A nanobody against a Shewanella HPt domain-containing protein

The target is an HPt domain-containing protein from an unclassified Shewanella: MINITALSDMFDGDTECVKELLGLYLECNADAATTIEAHYSTQDTEALFHVFHTLSGSLSNLCEEDAVPLIREAEGISKKGEMPSRQQIDVIQQHLSKIAEQVSLSV

The starting binder is a nanobody (VHH) of 116 residues: QVQLVESGGGLVQPRGSLRLSCAASGFTSGLFRMSWYRQAPGKEREMVSTIYIPRGRTNYSDSVKGRFTISRDNAKNTVYLHMNSLKPEDTAVYYCNAFALDENPWGQGTQVTVSS

Here is the predicted structure of the unmutated complex.
């Protein structure tokens, strides 16, 4: 989950700025769970690495604290040319669903 | 990968003007804001001015309001800091910073010296 208080403090309490930033996240990452599933299904470890790398960076910048460590672990596995486990993918996709809901309610 | 290249620093007399430039390259989707910071000798780095990319909103520190203007040229992916009515206390290394969704790069800095 994104720590909205920490994110708001980063922008000096500017709630309009936070809403704009969260909107940009949705615009750029709305299909992340679907994209991960597609690359997992084709065993494309290079594509998984790139998706995880971008996603972990974006969520870290949004002060997300729960999914980021899990995504970075899967990122490291994919970087080595290995597949993350089905369970790792499922947990990441569950977090992404919750984050997307959180962001949608905040904009 | 976003890279920031600063230019336009130099030596200037009090009440003079300078224009700093920050060219962004390697830009991917998700660029949210660009900022100028400065660090004077023996002081902490401080925000000078910020421009938010989606709507073009700008912010200024109190010490530069009315004297400095931040602007952006979308065609060149370049942000400018127009500095007027310069004072000795404006002497610092000026840094460009970007906030993108996936990274927050810094430039290497450009020296501005306001001295007789």
């Amino acid at each position: 989950m994104i720590n909205i208080t920490a994110l708001s403090d980063m922008f000096d309490g500017d709630t309009e700025c936070v809403k704009e930033l969260l909107g940009l996240y949705l615009e750029c990452n709305a299909d992340a769970a679907t994209t991960i599933e597609a690359h997992y299904s084709t065993q494309d470890t290079e594509a998984l690495f790139h998706v995880f790398h971008t996603l972990s960076g974006s969520l870290s910048n949004l002060c997300e604290e729960d999914a980021v460590p899990l995504i970075r672990e899967a990122e490291g596995i994919s970087k080595k040319g290995e597949m993350p486990s089905r369970q790792q993918i499922d947990v990441i996709q569950q977090h992404l669903s919750k984050i997307a809901e959180q962001v949608s309610l905040s904009v | 990968q976003v890279q920031l290249v600063e230019s336009g620093g130099g030596l200037v007399q009090p009440r003079g003007s300078l224009r700093l430039s920050c060219a962004a390259s390697g830009f991917t989707s998700g660029l949210f804001r660009m900022s100028w910071y400065r660090q004077a000798p023996g002081k902490e780095r401080e925000m000078v001015s910020t421009i938010y990319i989606p709507r073009g909103r700008t912010n200024y520190s109190d010490s530069v309001k009315g004297r400095f203007t931040i602007s952006r040229d979308n065609a060149k992916n370049t942000v400018y800091l127009h500095m007027n009515s310069l004072k000795p206390e404006d002497t610092a290394v000026y840094y460009c910073n970007a906030f993108a969704l996936d990274e927050n790069p810094w430039g290497q800095g450009t020296q501005v010296t306001v001295s007789s």

The site is mostly helical. It includes the target's hydrophobic M10, F11, C17, L21, L24, Y25 and C28, its acidic D12, D14, E16, E20 and E27, and a stretch from T54 to L62. At the start, the nanobody's F32 in CDR1 and F99 and L101 in CDR3 lie on the hydrophobic surface, while R55 and R57 in CDR2 pair with acidic side chains. Numbering is sequential along each chain, not by an antibody scheme.

All structures and binding changes here come from computation, not from laboratory measurement. Each variant edits the nanobody and is compared with the parent sequence, the best design up to that point.

The first variant combines G30S, D102F and E103G, and predicted binding is essentially unchanged. In CDR3, the aspartate at 102 rests on the target's G57, whereas phenylalanine lies against C28, T54 and S58. Positions 30 and 103 only graze the target before and after. The new contacts bring no net benefit in this combination, and the parent sequence stays.

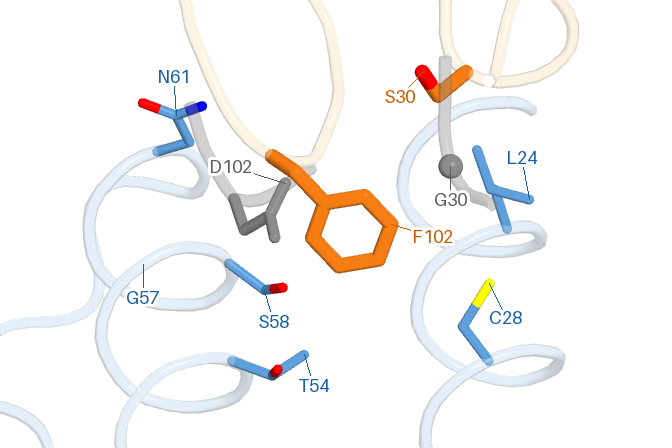
D102F and G30S near the target's L24, C28, T54, G57 and S58, with old side chains gray, new ones orange and target residues blue. Here and below, any dashes link polar atoms that lie close in one sampled model; some don't hold up in repeat predictions, and the text doesn't count them.

With S29A, F32A and Y52V, computed binding goes down. The nanobody's F32 spreads across the target's F11, C17, E20, L21 and L24, but alanine hardly reaches L21. Valine at 52 keeps the contact with C17, and position 29 remains marginal. Losing the ring at 32 is the likeliest cause, though it is not isolated here.

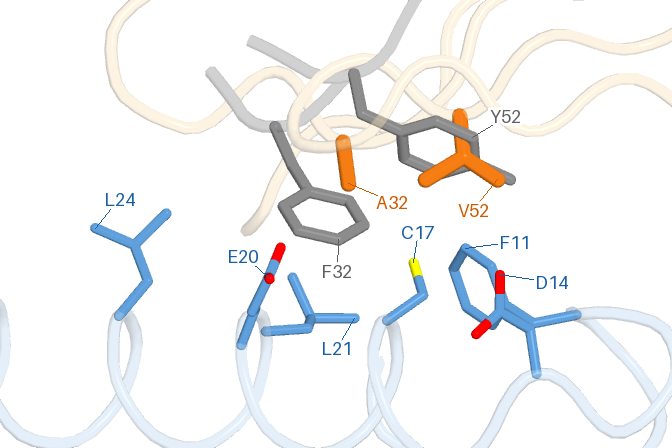
F32A and Y52V beside the target's F11, C17, E20, L21 and L24.

D102F on its own comes out ahead in the prediction. The ring again trades the target's G57 for C28, T54 and S58, and the nanobody's neighbouring L101 picks up L21, S58 and L62. These small, uncharged target side chains plausibly suit an aromatic face better than a carboxylate, which is costly to strip of water. The other edits in the first variant seem to have masked this benefit. D102F enters the parent sequence.

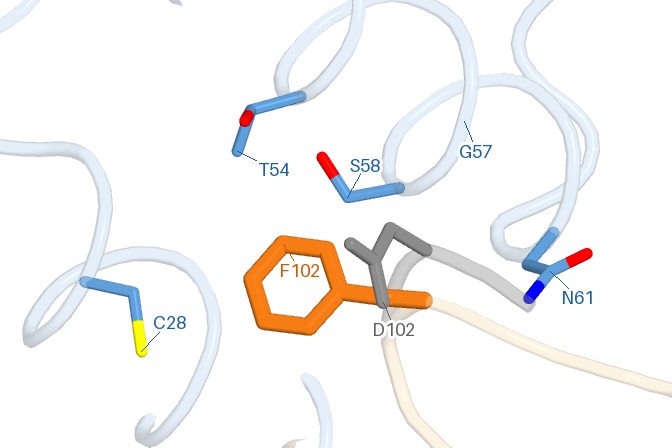
D102F with the target's C28, T54, G57 and S58.

R33F, R55Y and F102P together give a large predicted loss. The model finds no reliable pose, so only the old contacts can be read. The nanobody's R33 hydrogen-bonds to the backbone of the target's M10, R55 forms a salt bridge with E20, and F102 covers C28, T54 and S58. Each replacement removes the group responsible, and any of them could contribute.

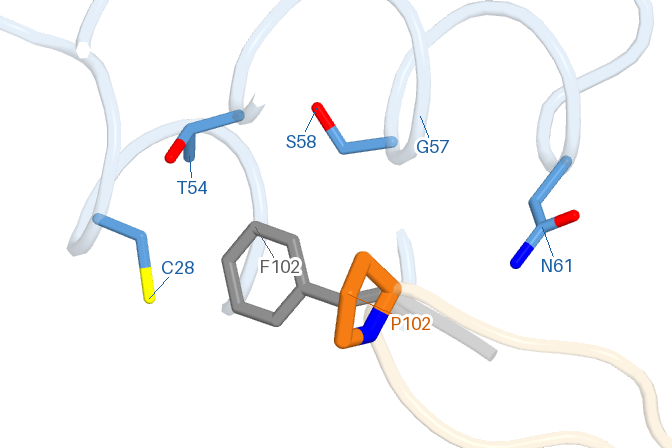
F102P near the target's C28, T54 and S58, with the variant laid onto the earlier design's pose.

For F32Y, Y52I and F102W, the modelled interaction gets weaker. Tyrosine at 32 keeps most of the old packing but loses the target's E20, and isoleucine at 52 holds F11 while exchanging D12 for C17. Tryptophan at 102 merely brushes G57, S58 and N61. The larger ring may not fit where phenylalanine does, but its share of the result is unknown.

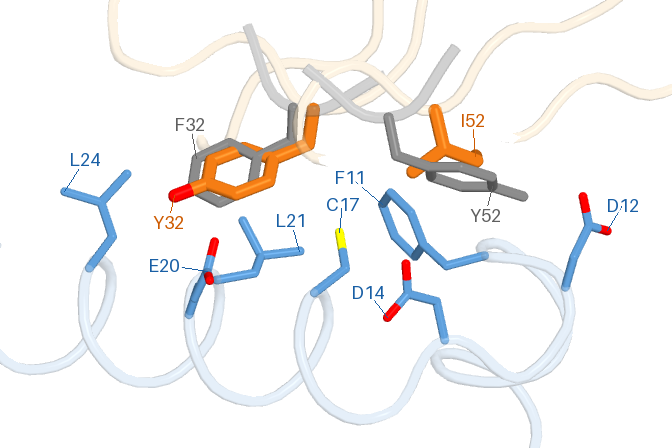
F32Y and Y52I among the target's F11, D12, C17, E20, L21 and L24.

The single CDR2 edit P54G reduces predicted binding. Proline sits against the target's C17 and E20, while glycine makes no lasting contact. Farther away, the nanobody's L101 loses the target's L21, and F102 loses C28. Glycine probably loosens the loop while offering nothing in exchange for the lost packing.

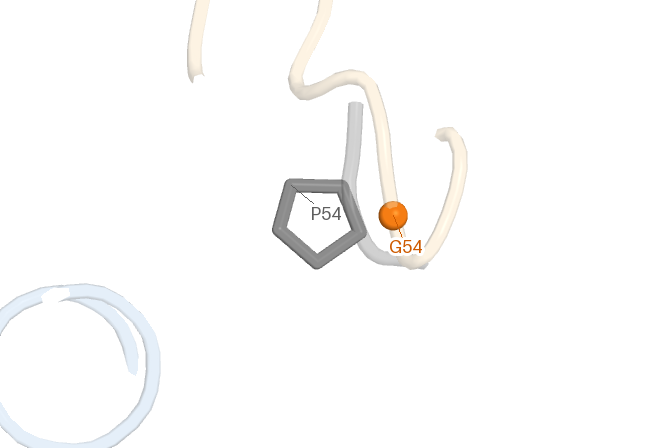
P54G, with the old binder laid onto the new pose and no target residue close enough to be drawn.

The variant with F32L, F99T and E103W falls far behind in the prediction, and no dependable complex emerges. In the parent sequence, F32 and F99 both lie on the target's F11 and L21, with F99 also reaching M10 and N61. Shrinking both rings likely leaves this greasy patch poorly covered. A bulky tryptophan at the previously marginal position 103 may also play a part.

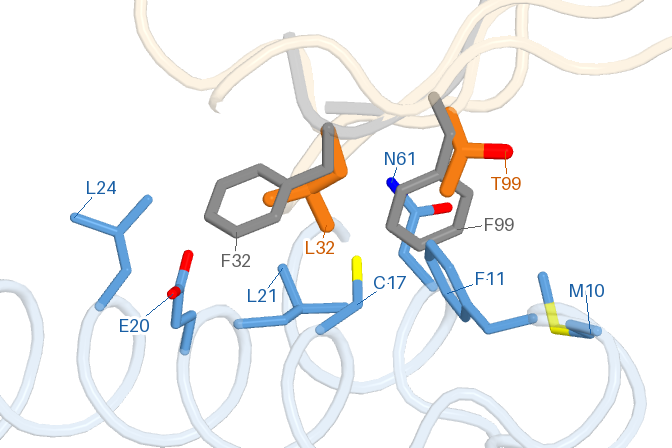
F32L and F99T near the target's M10, F11, L21 and L24, with the variant laid onto the earlier design's pose.

With P54D, computed binding goes down sharply. Like glycine, aspartate gives up the proline's contacts with the target's C17 and E20 and makes no stable ones of its own. The steeper drop suggests an added penalty for bringing a negative charge toward E20 and its acidic neighbours.

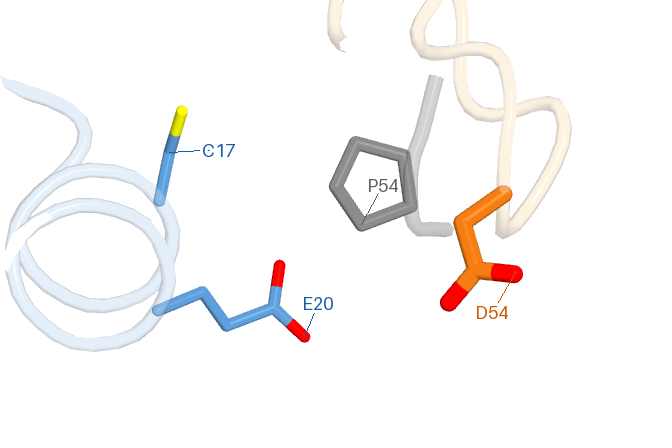
P54D beside the target's C17 and E20.

S29R, Y52L and P54R yield a predicted gain. Serine at 29 in CDR1 has no regular partner, whereas arginine forms a salt bridge with the target's E27. Leucine at 52 keeps F11 and lets go of D12. Arginine at 54 only skims E20 and L24, so the proline's packing is not indispensable. Added positive charge facing an acidic surface is a reasonable explanation, although no edit can be credited alone. All three join the parent sequence.

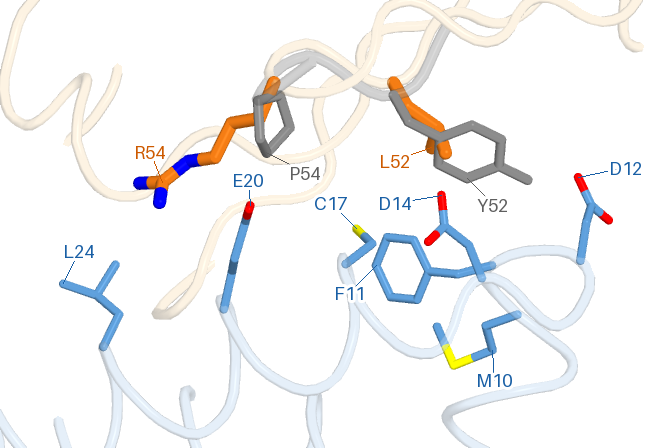
Y52L and P54R near the target's F11, D12, C17, E20 and L24.

Next come G30S, L31I and E103S, and predicted binding is improved. Their own contacts do not explain it: position 30 still grazes the target's L24, 103 still grazes N61, and 31 stays out of steady contact. Elsewhere, the nanobody's F27 now settles on the target's C28. A subtle reshaping of CDR1 or the removal of a negative charge could be responsible. These edits are carried forward together.

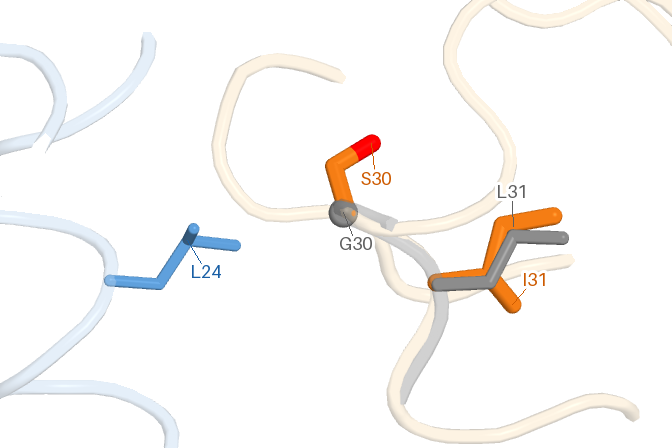
G30S and L31I with the target's L24.

F32H makes the modelled interaction much weaker. Phenylalanine in the current parent sequence covers the target's F11, E20, L21 and L24. Histidine keeps F11 and L21 and adds C17, but loses E20 and L24. Its smaller, more polar ring is presumably a poor match for this largely hydrophobic surface.

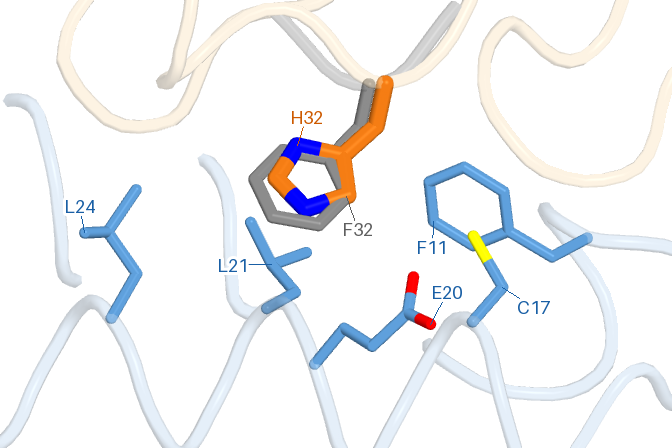
F32H among the target's F11, C17, E20, L21 and L24.

R29F brings a large predicted loss. The salt bridge with the target's E27 disappears and the new ring lies on L24 instead, while the nanobody's F27 loses the target's C28. Hydrophobic contact apparently does not make up for the charge pair here, which supports a role for R29 in the earlier predicted gain.

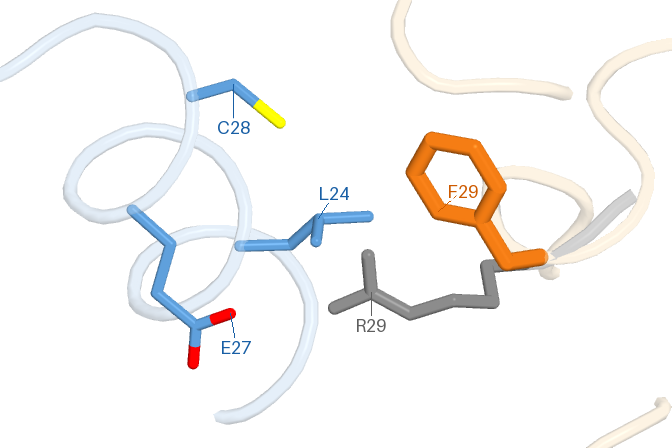
R29F near the target's L24, E27 and C28.

With F27I, R57H and N104I, predicted binding is greatly reduced. The nanobody's R57 holds the target's D12 through a salt bridge and a hydrogen bond to its backbone, whereas histidine scarcely reaches it. Isoleucine at 27 loses the target's C28, and isoleucine at 104 touches N61 but cannot keep the side-chain hydrogen bond. Each edit gives something up, so the cost cannot be assigned to one.

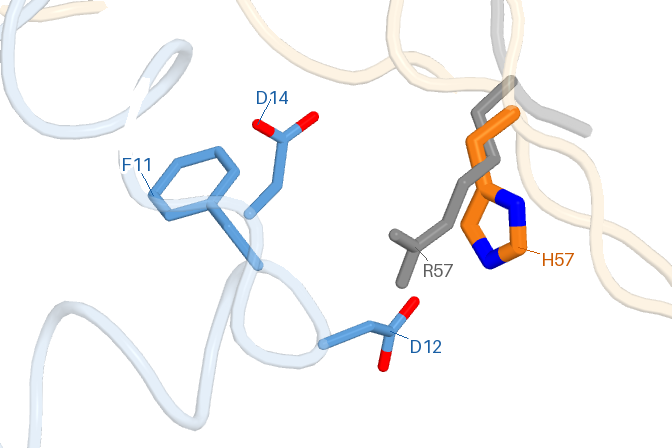
R57H beside the target's F11, D12 and D14.

F99T alone comes out far behind in the prediction, with no trustworthy pose. The nanobody's F99 spans the target's M10, F11, L21 and N61, and a short, polar threonine probably cannot fill that space. In this parent sequence, the one edit is enough to unsettle the modelled complex, as the earlier combination containing it did.

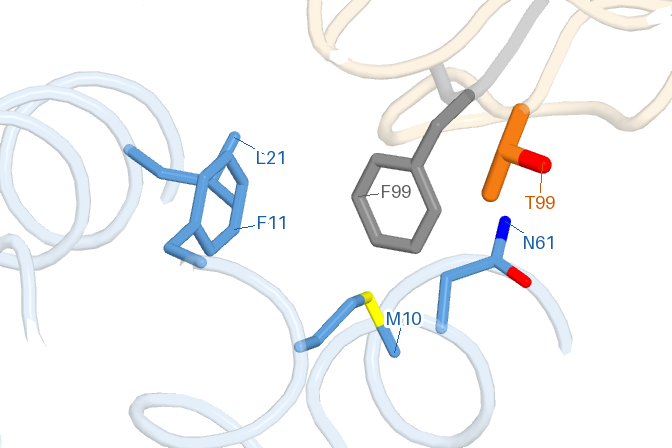
F99T with the target's M10, F11, L21 and N61.

Combining F32A, R55S and N104V sends computed binding steeply down. Alanine at 32 retains the target's F11 and L21 but not E20 or L24. The nanobody's R55, which by now lies along D14, E16 and C17 and forms a salt bridge with D14, becomes a serine with just a hydrogen bond to D14. Valine at 104 loses the hydrogen bond to N61. Reduced packing and lost polar contacts may both contribute.

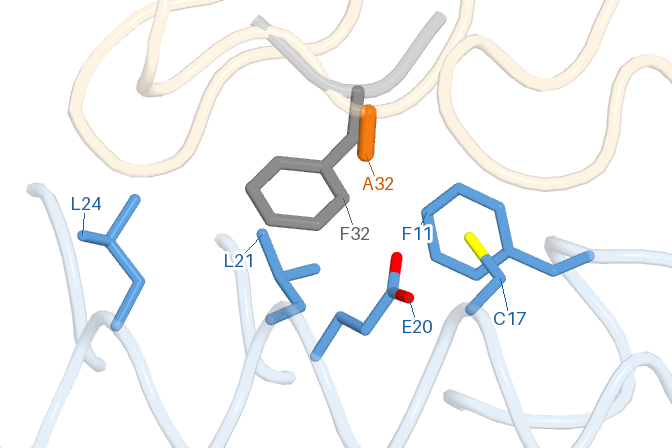
F32A facing the target's F11, E20, L21 and L24.

For R29I, F32M and L101W, the predicted loss is large, and the model cannot place the nanobody with confidence. The edits remove the charge that pairs with the target's E27 and the ring at 32. They also enlarge the nanobody's L101, which nestles among the target's L21, L24, Y25, C28, S58 and L62. Tryptophan may be too bulky there, but this variant cannot show that separately.

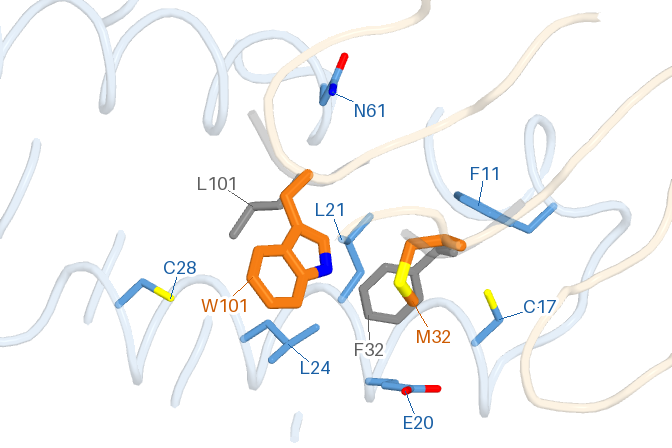
L101W and F32M near the target's F11, L21, L24, C28 and N61, with the target's C17 and E20 also drawn.

With F32Y as the only edit, the modelled interaction gets far weaker. The contacts do not account for this: tyrosine keeps all the phenylalanine's partners, adds the target's C17 and hydrogen-bonds to the backbone of E20, although the nanobody's R55 loses C17. The hydroxyl may crowd the site or be costly to bury. Extra contacts do not guarantee a better prediction.

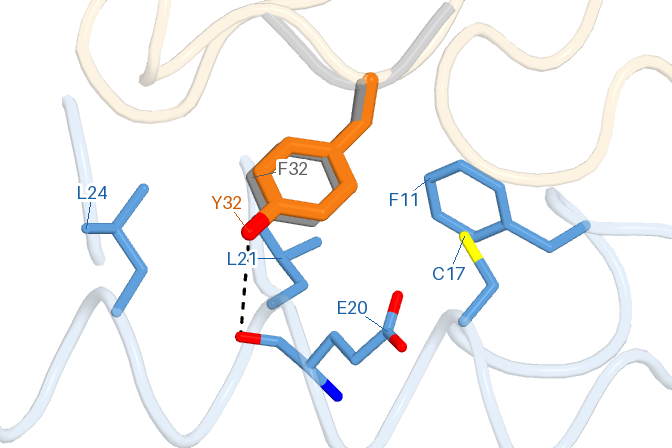
F32Y among the target's F11, C17, E20, L21 and L24.

R29G, F32Y and R55K leave predicted binding much reduced. Glycine at 29 and lysine at 55 make no sustained contact, so the salt bridges with the target's E27 and D14 are both gone. Tyrosine at 32 loses E20 and L24 this time. Lysine keeps the charge but not arginine's interactions, though F32Y alone could explain the outcome.

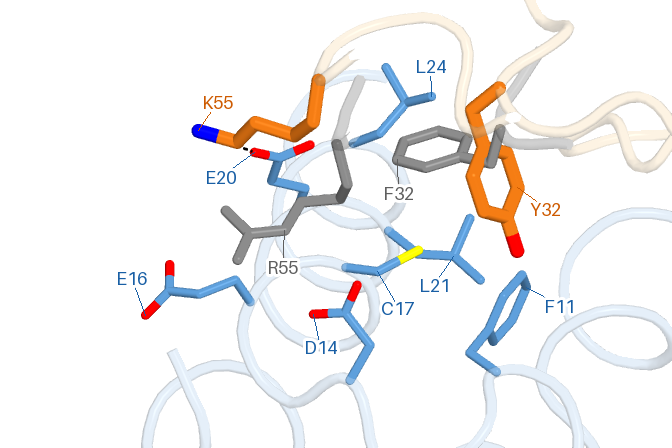
F32Y and R55K near the target's F11, D14, E16, C17, E20 and L21.

After L52N, computed binding stays about level. Leucine lies against the target's F11 and D14, while asparagine gives up that packing and hydrogen-bonds to D14. The position borders both hydrophobic and acidic residues, so one interaction may stand in for the other. The parent sequence keeps leucine.

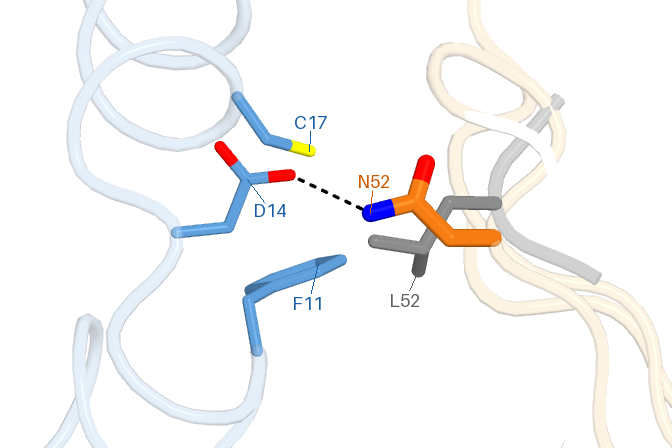
L52N beside the target's F11, D14 and C17.

The best design overall carries S29R, G30S, L31I, Y52L, P54R, D102F and E103S. It has a confidently modelled interface and comes out far ahead of the starting nanobody in the prediction.

Its sequence is: QVQLVESGGGLVQPRGSLRLSCAASGFTRSIFRMSWYRQAPGKEREMVSTILIRRGRTNYSDSVKGRFTISRDNAKNTVYLHMNSLKPEDTAVYYCNAFALFSNPWGQGTQVTVSS

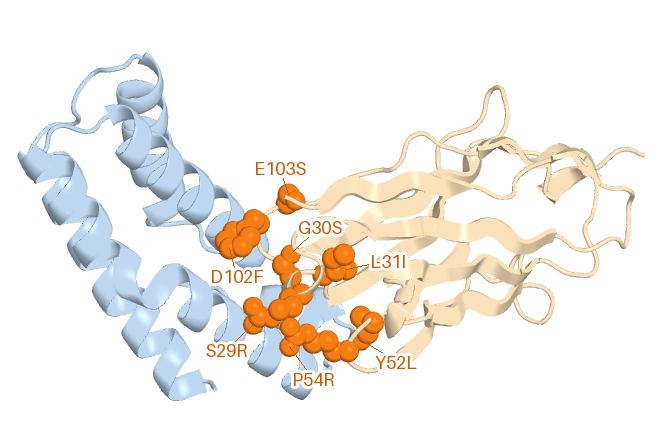
The final complex, with the target pale blue, the binder pale orange and side chains that differ from the start shown as orange spheres.

For this target, the predictions favor a well-fitted hydrophobic centre. Phenylalanines at the nanobody's 32 and 99 cover the surface around the target's F11 and L21. Leucine at 101 lies among L21, L24, Y25 and L62, and phenylalanine at 102 extends the cover to C28, T54 and S58. The backbone of the nanobody's A100 and L101, along with N104, hydrogen-bonds to the target's N61.

Around that centre, the predictions favor arginines facing the target's acids: 29 with E27, 55 with D14 and 57 with D12. The evidence is most direct for 29, since 55 and 57 change only alongside other edits. Position 52 accepts either leucine or asparagine. The predictions argue against histidine or tyrosine at 32, threonine at 99, phenylalanine at 29, and glycine or especially aspartate at 54. Variants with alanine at 32, or tryptophan at 101 or 102, also come out behind in the prediction, though those edits are never tested alone.